# A nanobody on the helical face of a DUF6455 protein

The target is a DUF6455 domain-containing protein from Rhodobacterales, and the binder is a 121-residue nanobody.

Target sequence: MSDRETLRRHAGLVDKMATTLGVDLQEVAIEGSLRFDEISDAVLRCAECPNPGHCEAFLARYPAASKAPEYCRNTELLSRLIP

Starting nanobody: DVQLVESGGGLVQPGGSLRLSCAASGFTFDAYLMGWFRQAPGKEREFIGTISGRGGRTWYAVSEKGRFTISRDNSKNTLYLQMNSLRPEDTAVYYCAREDLLLPDDEGAYWGQGTLVTVSS

The two are predicted to dock like this:
Amino acid sequence: MSDRETLRRHAGLVDKMATTLGVDLQEVAIEGSLRFDEISDAVLRCAECPNPGHCEAFLARYPAASKAPEYCRNTELLSRLIP
Amino acid sequence: DVQLVESGGGLVQPGGSLRLSCAASGFTFDAYLMGWFRQAPGKEREFIGTISGRGGRTWYAVSEKGRFTISRDNSKNTLYLQMNSLRPEDTAVYYCAREDLLLPDDEGAYWGQGTLVTVSS
Repeated sequence: MSDRETLRRHAGLVDKMATTLGVDLQEVAIEGSLRFDEISDAVLRCAECPNPGHCEAFLARYPAASKAPEYCRNTELLSRLIP
Repeated sequence: DVQLVESGGGLVQPGGSLRLSCAASGFTFDAYLMGWFRQAPGKEREFIGTISGRGGRTWYAVSEKGRFTISRDNSKNTLYLQMNSLRPEDTAVYYCAREDLLLPDDEGAYWGQGTLVTVSS
């Protein structure tokens, strides 16, 4: 997997994790509740995550959840956005 | 109108250093992930690395480990690439890009015209 493909994988994981927690990242950014640059930071934090396989399995297993896995590097951001 | 203009390319000796600049206009610069790519003659465009909008977080291709540094000055709407320990194989046209990794575009980026870097004795 190329380095660019790795970034796209993690961008997808950030988006899917948010959706699983009830948050549409693009919608909240358009509405102004989230700065678009915060999404760019979130993707790069996710790219440093050592557990992408577990994250993918979690997202495949749970169509909805109340919190992200404990290892998720975006828990602070996502906790702020969860209703 | 999104515009990205690279500059700072030129002829440099092996082992030398060069700093490239990318002047951005037409969008809110500090809101976007920005990246550097290069394309050597006869090869596909190669990802070098990227930097987050306001957080200053960087991500580099493994092949560029330790020789290149990406930075940005959001007050000047300018992206930089510092290249050290240059080798003849670094000869390429260097492009800056705005990255839109969450958008469905295949490349998800706006590109500059490029600046040529030639590493030769």

All structures and binding effects here are computed predictions, and experiments might show otherwise. Numbering is sequential along each chain and follows no antibody scheme.

The starting design lies across a largely helical surface. At one end, framework Phe37 and Phe47 rest against target Arg4, which pairs with Glu99 of CDR3. Binder Trp59, Leu101 and Leu102 cover nonpolar ground around target Leu7 and Ala11. CDR1 and CDR2 meet the helix bearing target Ser40, Asp41 and Leu44. Each mutant is made from, and compared with, the best design so far, called the template.

## 1. p.Asp106Tyr

Adding p.Asp106Tyr to the binder is predicted to make binding weaker. Asp106, in CDR3, has no stable partner on the target, and the mutant cannot be placed reliably. Removing a negative charge near target Arg4 and Arg8 may cost some longer-range attraction.

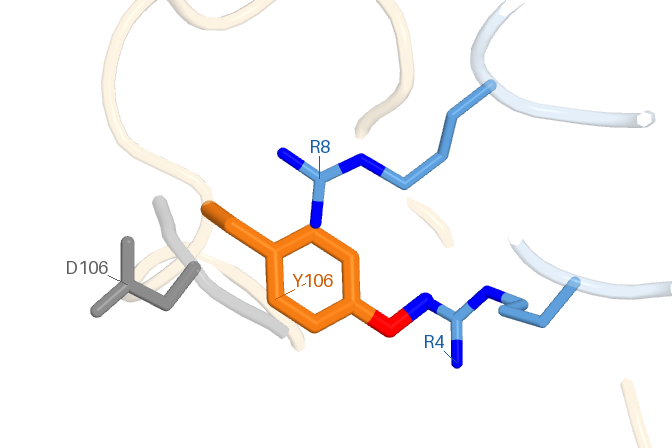
The p.Asp106Tyr site near target Arg4 and Arg8, with the old side chain gray, the new one orange and target residues blue. Throughout, dashed lines are the polar contacts of just the one model drawn; the text follows the consensus of the predictions, so the two can differ.

## 2. p.Arg57Ala + p.Asp105Glu

After p.Arg57Ala + p.Asp105Glu, the binder is expected to lose affinity relative to the template. Arg57 of CDR2 lies along target Leu44 and Arg45 and forms a salt bridge with Glu48, whereas Asp105 of CDR3 only grazes target Arg8. Truncating the arginine is the likelier cause, but the mutations are not separated and the new contacts are uncertain.

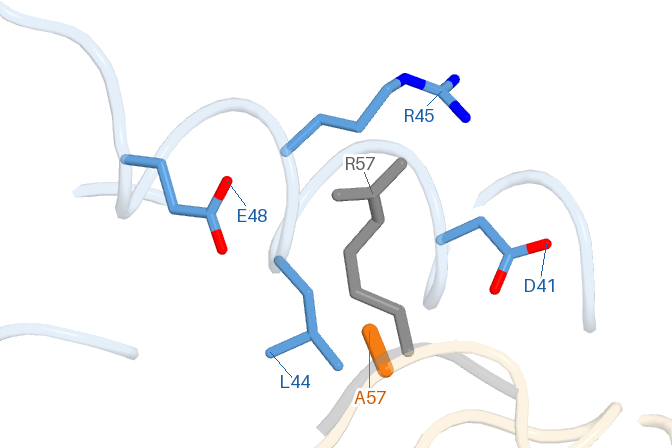
The p.Arg57Ala site with target Asp41, Leu44, Arg45 and Glu48.

## 3. p.Trp59Ser + p.Leu101Ile

Carrying p.Trp59Ser + p.Leu101Ile, the binder is predicted to attach far less firmly. Trp59 of CDR2 spans target Thr6, Leu7 and Ala47, and Leu101 of CDR3 also meets Leu7. No dependable structure emerges for the mutant. Serine probably cannot replace the broad indole surface, though isoleucine's different branching may contribute.

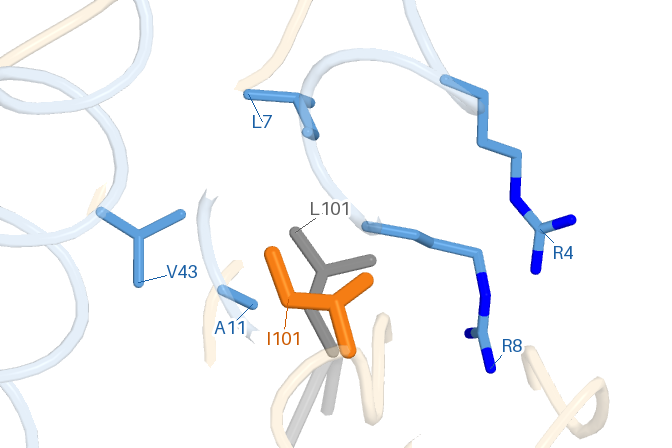
The p.Leu101Ile site with target Leu7 and its neighbours.

## 4. p.Glu99Pro

Adding p.Glu99Pro should make binding much weaker in the model. The mutation removes the CDR3 carboxylate that pairs with target Arg4, and proline may also distort the base of the loop. Because the mutant's placement is uncertain, both explanations remain inferences.

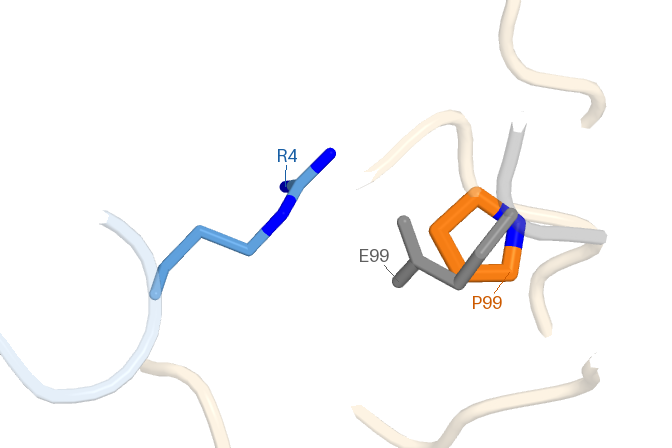
The p.Glu99Pro mutant superimposed on the template's pose, beside target Arg4.

## 5. p.Tyr32Phe + p.Gly56Asp

After p.Tyr32Phe + p.Gly56Asp, the binder shows a loss in predicted affinity. Tyr32 of CDR1 makes no lasting contact, while Gly56 of CDR2 brushes target Asp41. An aspartate there could repel that acid, although the mutant has no reliable pose and the lost tyrosine hydroxyl may also matter.

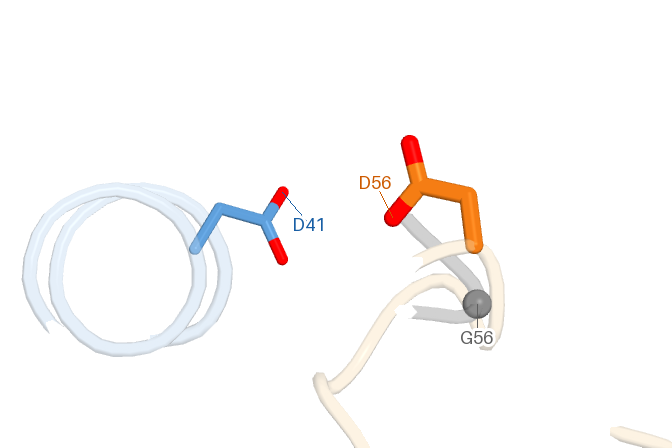
The p.Gly56Asp site beside target Asp41.

## 6. p.Leu102Phe + p.Ala109Asp

Carrying p.Leu102Phe + p.Ala109Asp, the binder is predicted to attach far more firmly. In CDR3, Leu102 reaches only target Ala11, whereas phenylalanine extends to Ile39 and Val43 as well. Asp109 turns a position with no steady contact into a salt bridge with target Arg4. Wider nonpolar burial and charge pairing plausibly both help, in unknown proportions. This mutant becomes the template.

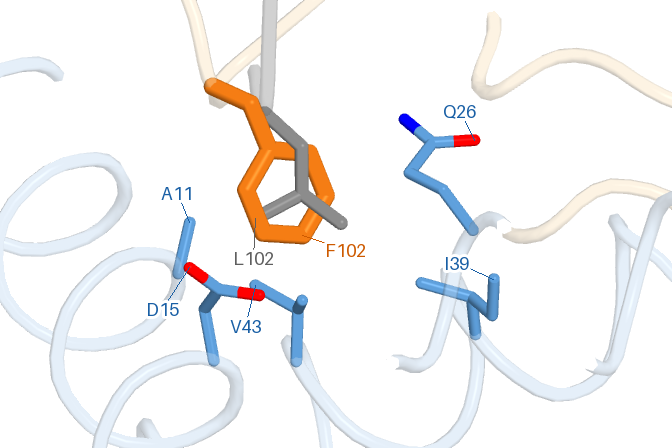
The p.Leu102Phe site with target Ala11, Asp15, Gln26, Ile39 and Val43.

## 7. p.Ser52Ala + p.Glu99Asp

Adding p.Ser52Ala + p.Glu99Asp is expected to make binding much weaker. Ala52 in CDR2 still touches target Asp41, but loses serine's hydrogen bond to it and the contact with target Ser40. Binder Asp99 retains the salt bridge to target Arg4. This points to the missing hydroxyl, without excluding a cost from the shorter acid.

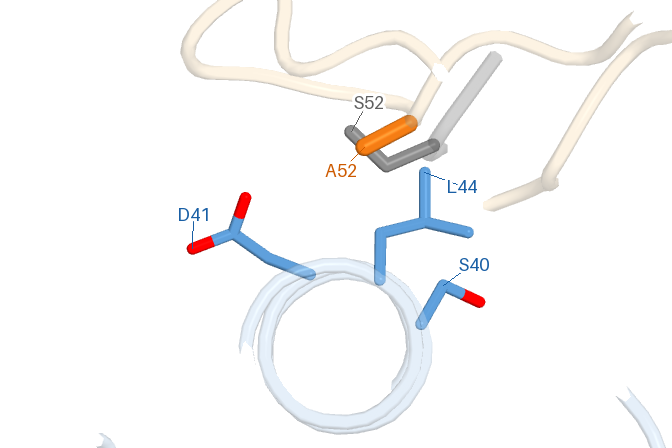
The p.Ser52Ala site with target Ser40, Asp41 and Leu44.

## 8. p.Ala31Ile + p.Arg57Ser

After p.Ala31Ile + p.Arg57Ser, the binder shows a large loss in computed affinity. Ile31 of CDR1 settles against target Phe36 and Asp37, which alanine only skims in the template, and its backbone hydrogen-bonds to that of Asp37. Binder Ser57 keeps target Leu44 and hydrogen-bonds to Asp41, but gives up Arg45 and Glu48. The new contacts apparently fail to repay the loss of arginine, or isoleucine carries a cost of its own.

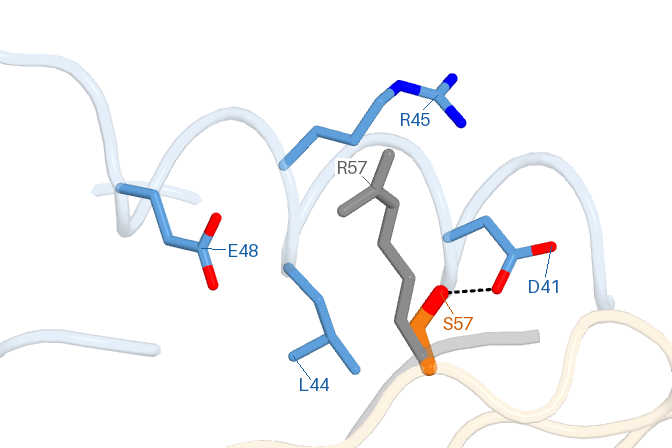
The p.Arg57Ser site with target Asp41, Leu44, Arg45 and Glu48.

## 9. p.Arg54Glu + p.Arg57Leu

Carrying p.Arg54Glu + p.Arg57Leu, the binder is predicted to attach far less firmly. In CDR2, Arg54 sits near target Arg35, but glutamate merely exchanges that like-charge neighbour for another, target Asp37. Binder Leu57 rests on target Asp41 and Leu44 without reaching Arg45 or Glu48, and binder Thr50 loses touch with Leu44. Relieving repulsion between arginines seems not to offset these changes.

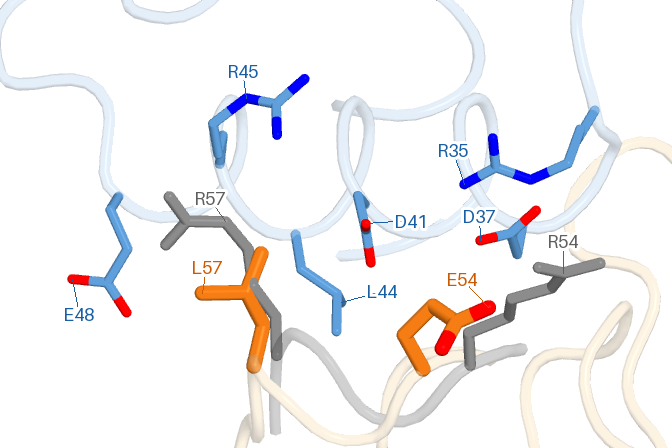
The p.Arg54Glu + p.Arg57Leu sites with target Arg35, Asp37, Asp41, Leu44, Arg45 and Glu48.

## 10. p.Arg57Pro

Adding p.Arg57Pro should make modelled binding weaker. Proline touches target Asp41 and Leu44 but loses Arg45 and Glu48. New salt bridges from binder Asp105 to target Arg4 and Arg8 evidently do not compensate. This lone mutation supports a role for arginine's reach and charge, though proline also constrains the backbone.

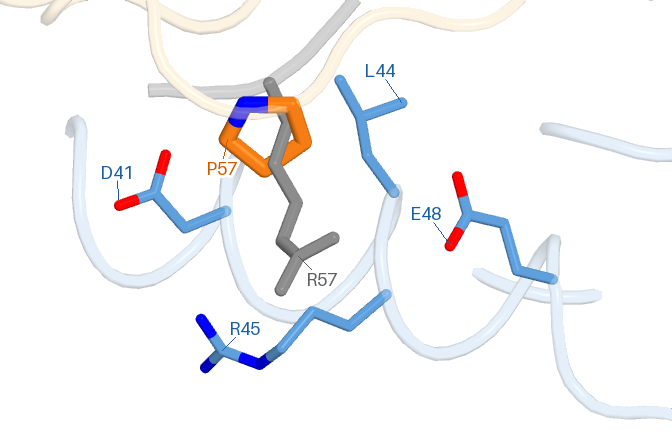
The p.Arg57Pro site with target Asp41, Leu44, Arg45 and Glu48.

## 11. p.Gly56Tyr + p.Phe102Trp

After p.Gly56Tyr + p.Phe102Trp, the binder is expected to lose affinity. Its Tyr56 leans on target Asp41, its Trp102 meets the same residues as phenylalanine, and its Asp100 gains a backbone hydrogen bond with target Arg8. These contacts do not explain the loss; excess bulk at either site is one possibility.

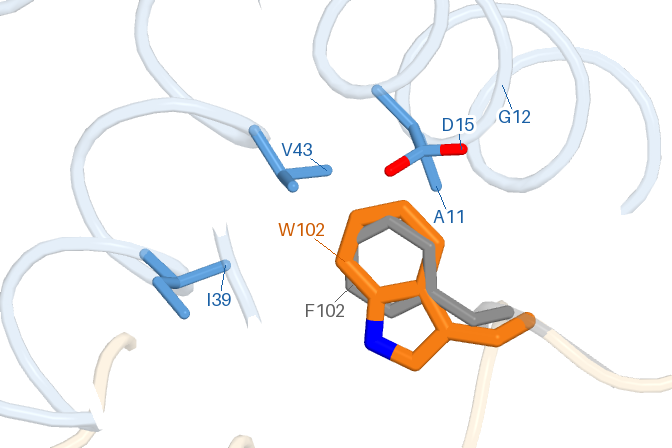
The p.Phe102Trp site with target Ala11, Gly12, Asp15, Ile39 and Val43.

## 12. p.Leu33Lys + p.Arg57Lys

Carrying p.Leu33Lys + p.Arg57Lys, the binder is predicted to attach far less firmly. Leu33 of CDR1 lies against target Ser40 and Leu44, where a charge would probably be costly to bury. Binder Lys57 keeps arginine's charge but lacks its flat guanidinium group. The mutant's contacts are unresolved, and either mutation could contribute.

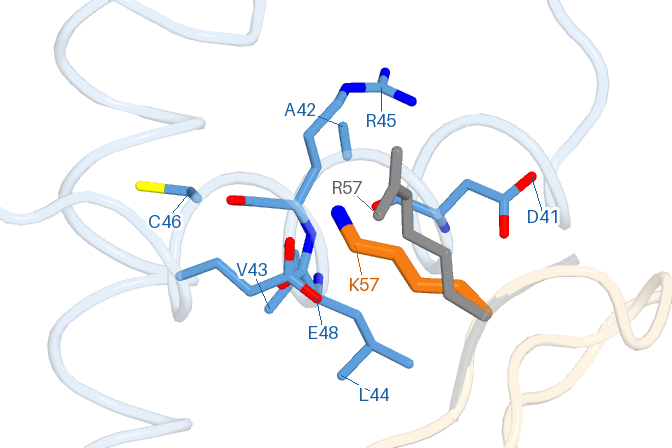
The p.Arg57Lys site, with the mutant superimposed on the template's pose, near target Asp41, Leu44, Arg45 and Glu48.

## 13. p.Gly56Ser

Adding p.Gly56Ser is predicted to make binding tighter. Where glycine hardly reaches target Asp41, serine hydrogen-bonds to it, and framework Val62 gains packing against target Asp3. A small, neutral donor plausibly suits this carboxylate better than the acidic aspartate or bulky tyrosine of the earlier double mutants. Ser56 joins the template.

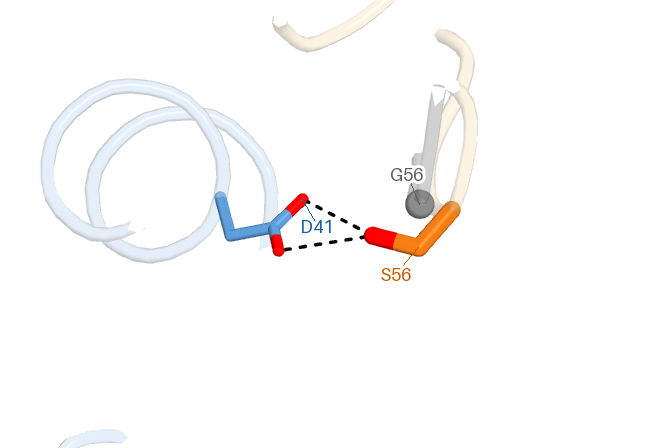
The p.Gly56Ser site beside target Asp41.

## 14. p.Leu33Thr

After p.Leu33Thr, the binder shows a large loss in predicted affinity. Threonine loses target Leu44 and scarcely reaches Ser40, while binder Arg54 stops packing against target Arg35. Together with the lysine mutant, this suggests that binder position 33 needs both reach and nonpolar character.

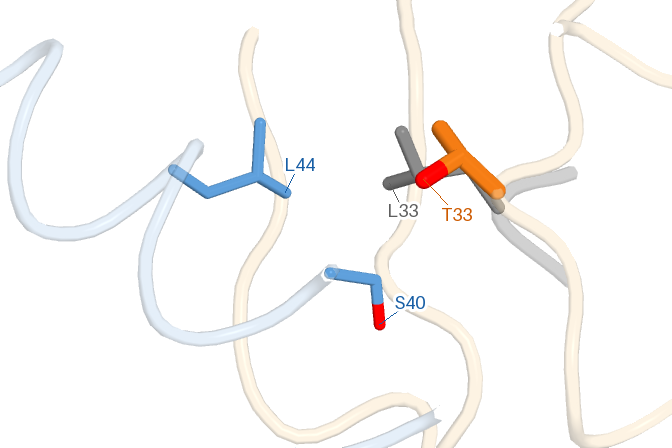
The p.Leu33Thr site with target Ser40 and Leu44.

## 15. p.Leu103Ser + p.Pro104Gly

Carrying p.Leu103Ser + p.Pro104Gly, the binder is expected to attach more firmly. In CDR3, position 103 loses its backbone hydrogen bond with target Arg8, and Gly104 only brushes that residue, where proline has no steady contact. Framework Ala61 also loses contact with target Asp3. The contacts do not account for the gain, though a more flexible loop might seat its other residues better. Both mutations enter the template.

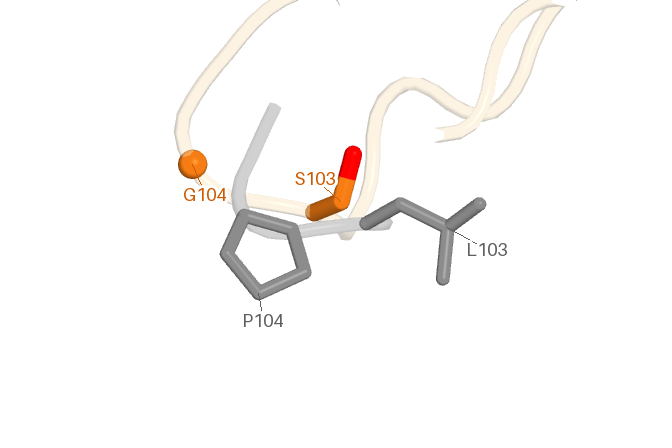
The p.Leu103Ser + p.Pro104Gly sites, with no target residue near enough to be drawn.

## 16. p.Leu101Phe

Adding p.Leu101Phe should leave modelled binding about the same. The ring extends this CDR3 position's contact from target Leu7 to Arg4 and Arg8, while binder Thr50 loses target Leu44. Gain and loss may cancel, and the template keeps leucine.

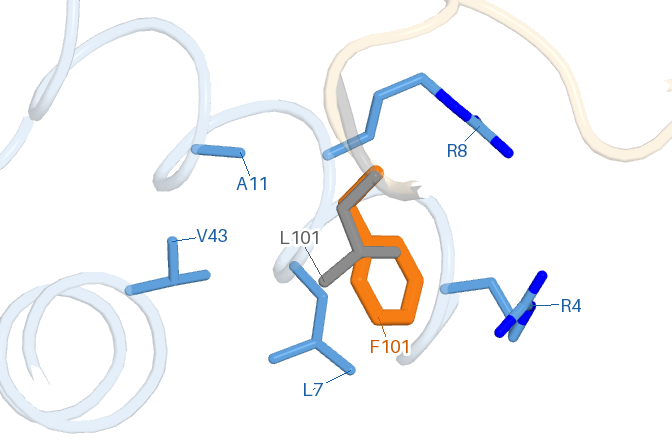
The p.Leu101Phe site with target Arg4, Leu7, Arg8, Ala11 and Val43.

## What the target favors

The best design is mutant 15, which carries p.Gly56Ser + p.Leu102Phe + p.Leu103Ser + p.Pro104Gly + p.Ala109Asp. Its interface is modelled with confidence, and its predicted binding is far better than that of the start.

Final nanobody: DVQLVESGGGLVQPGGSLRLSCAASGFTFDAYLMGWFRQAPGKEREFIGTISGRGSRTWYAVSEKGRFTISRDNSKNTLYLQMNSLRPEDTAVYYCAREDLFSGDDEGDYWGQGTLVTVSS

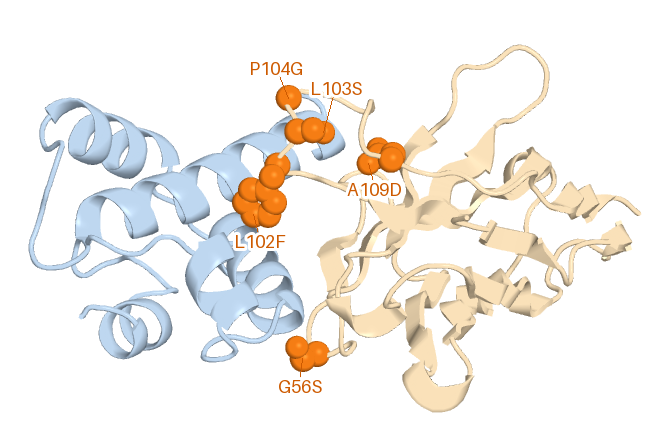
The final complex, with the target pale blue, the binder pale orange and side chains that differ from the start as orange spheres.

The predictions favor nonpolar cover for the target's helices: binder Leu33 on target Leu44, Trp59 across Leu7, Leu44 and Ala47, and Phe102 against Ala11, Ile39 and Val43. Binder position 101 accepts leucine or phenylalanine. Around target Arg4 they favor acids, supplied by binder Glu99, Asp106 and Asp109, with Asp106 also pairing with target Arg8. Target Asp41 is best met by small hydroxyl donors at binder positions 52 and 56, and CDR3 fares better with serine and glycine together at 103 and 104.

Arginine remains preferred at binder position 57. In the final design it lies along target Asp41, Leu44 and Arg45 without the Glu48 salt bridge, so its value may lie as much in packing as in charge. The predictions argue against replacing it, against shortening or charging binder Leu33, and against proline at 99. Less certainly, since the evidence comes from double mutants, they disfavor shrinking binder Trp59, removing the hydroxyl at 52, enlarging Phe102, and placing an acid or a large ring at 56.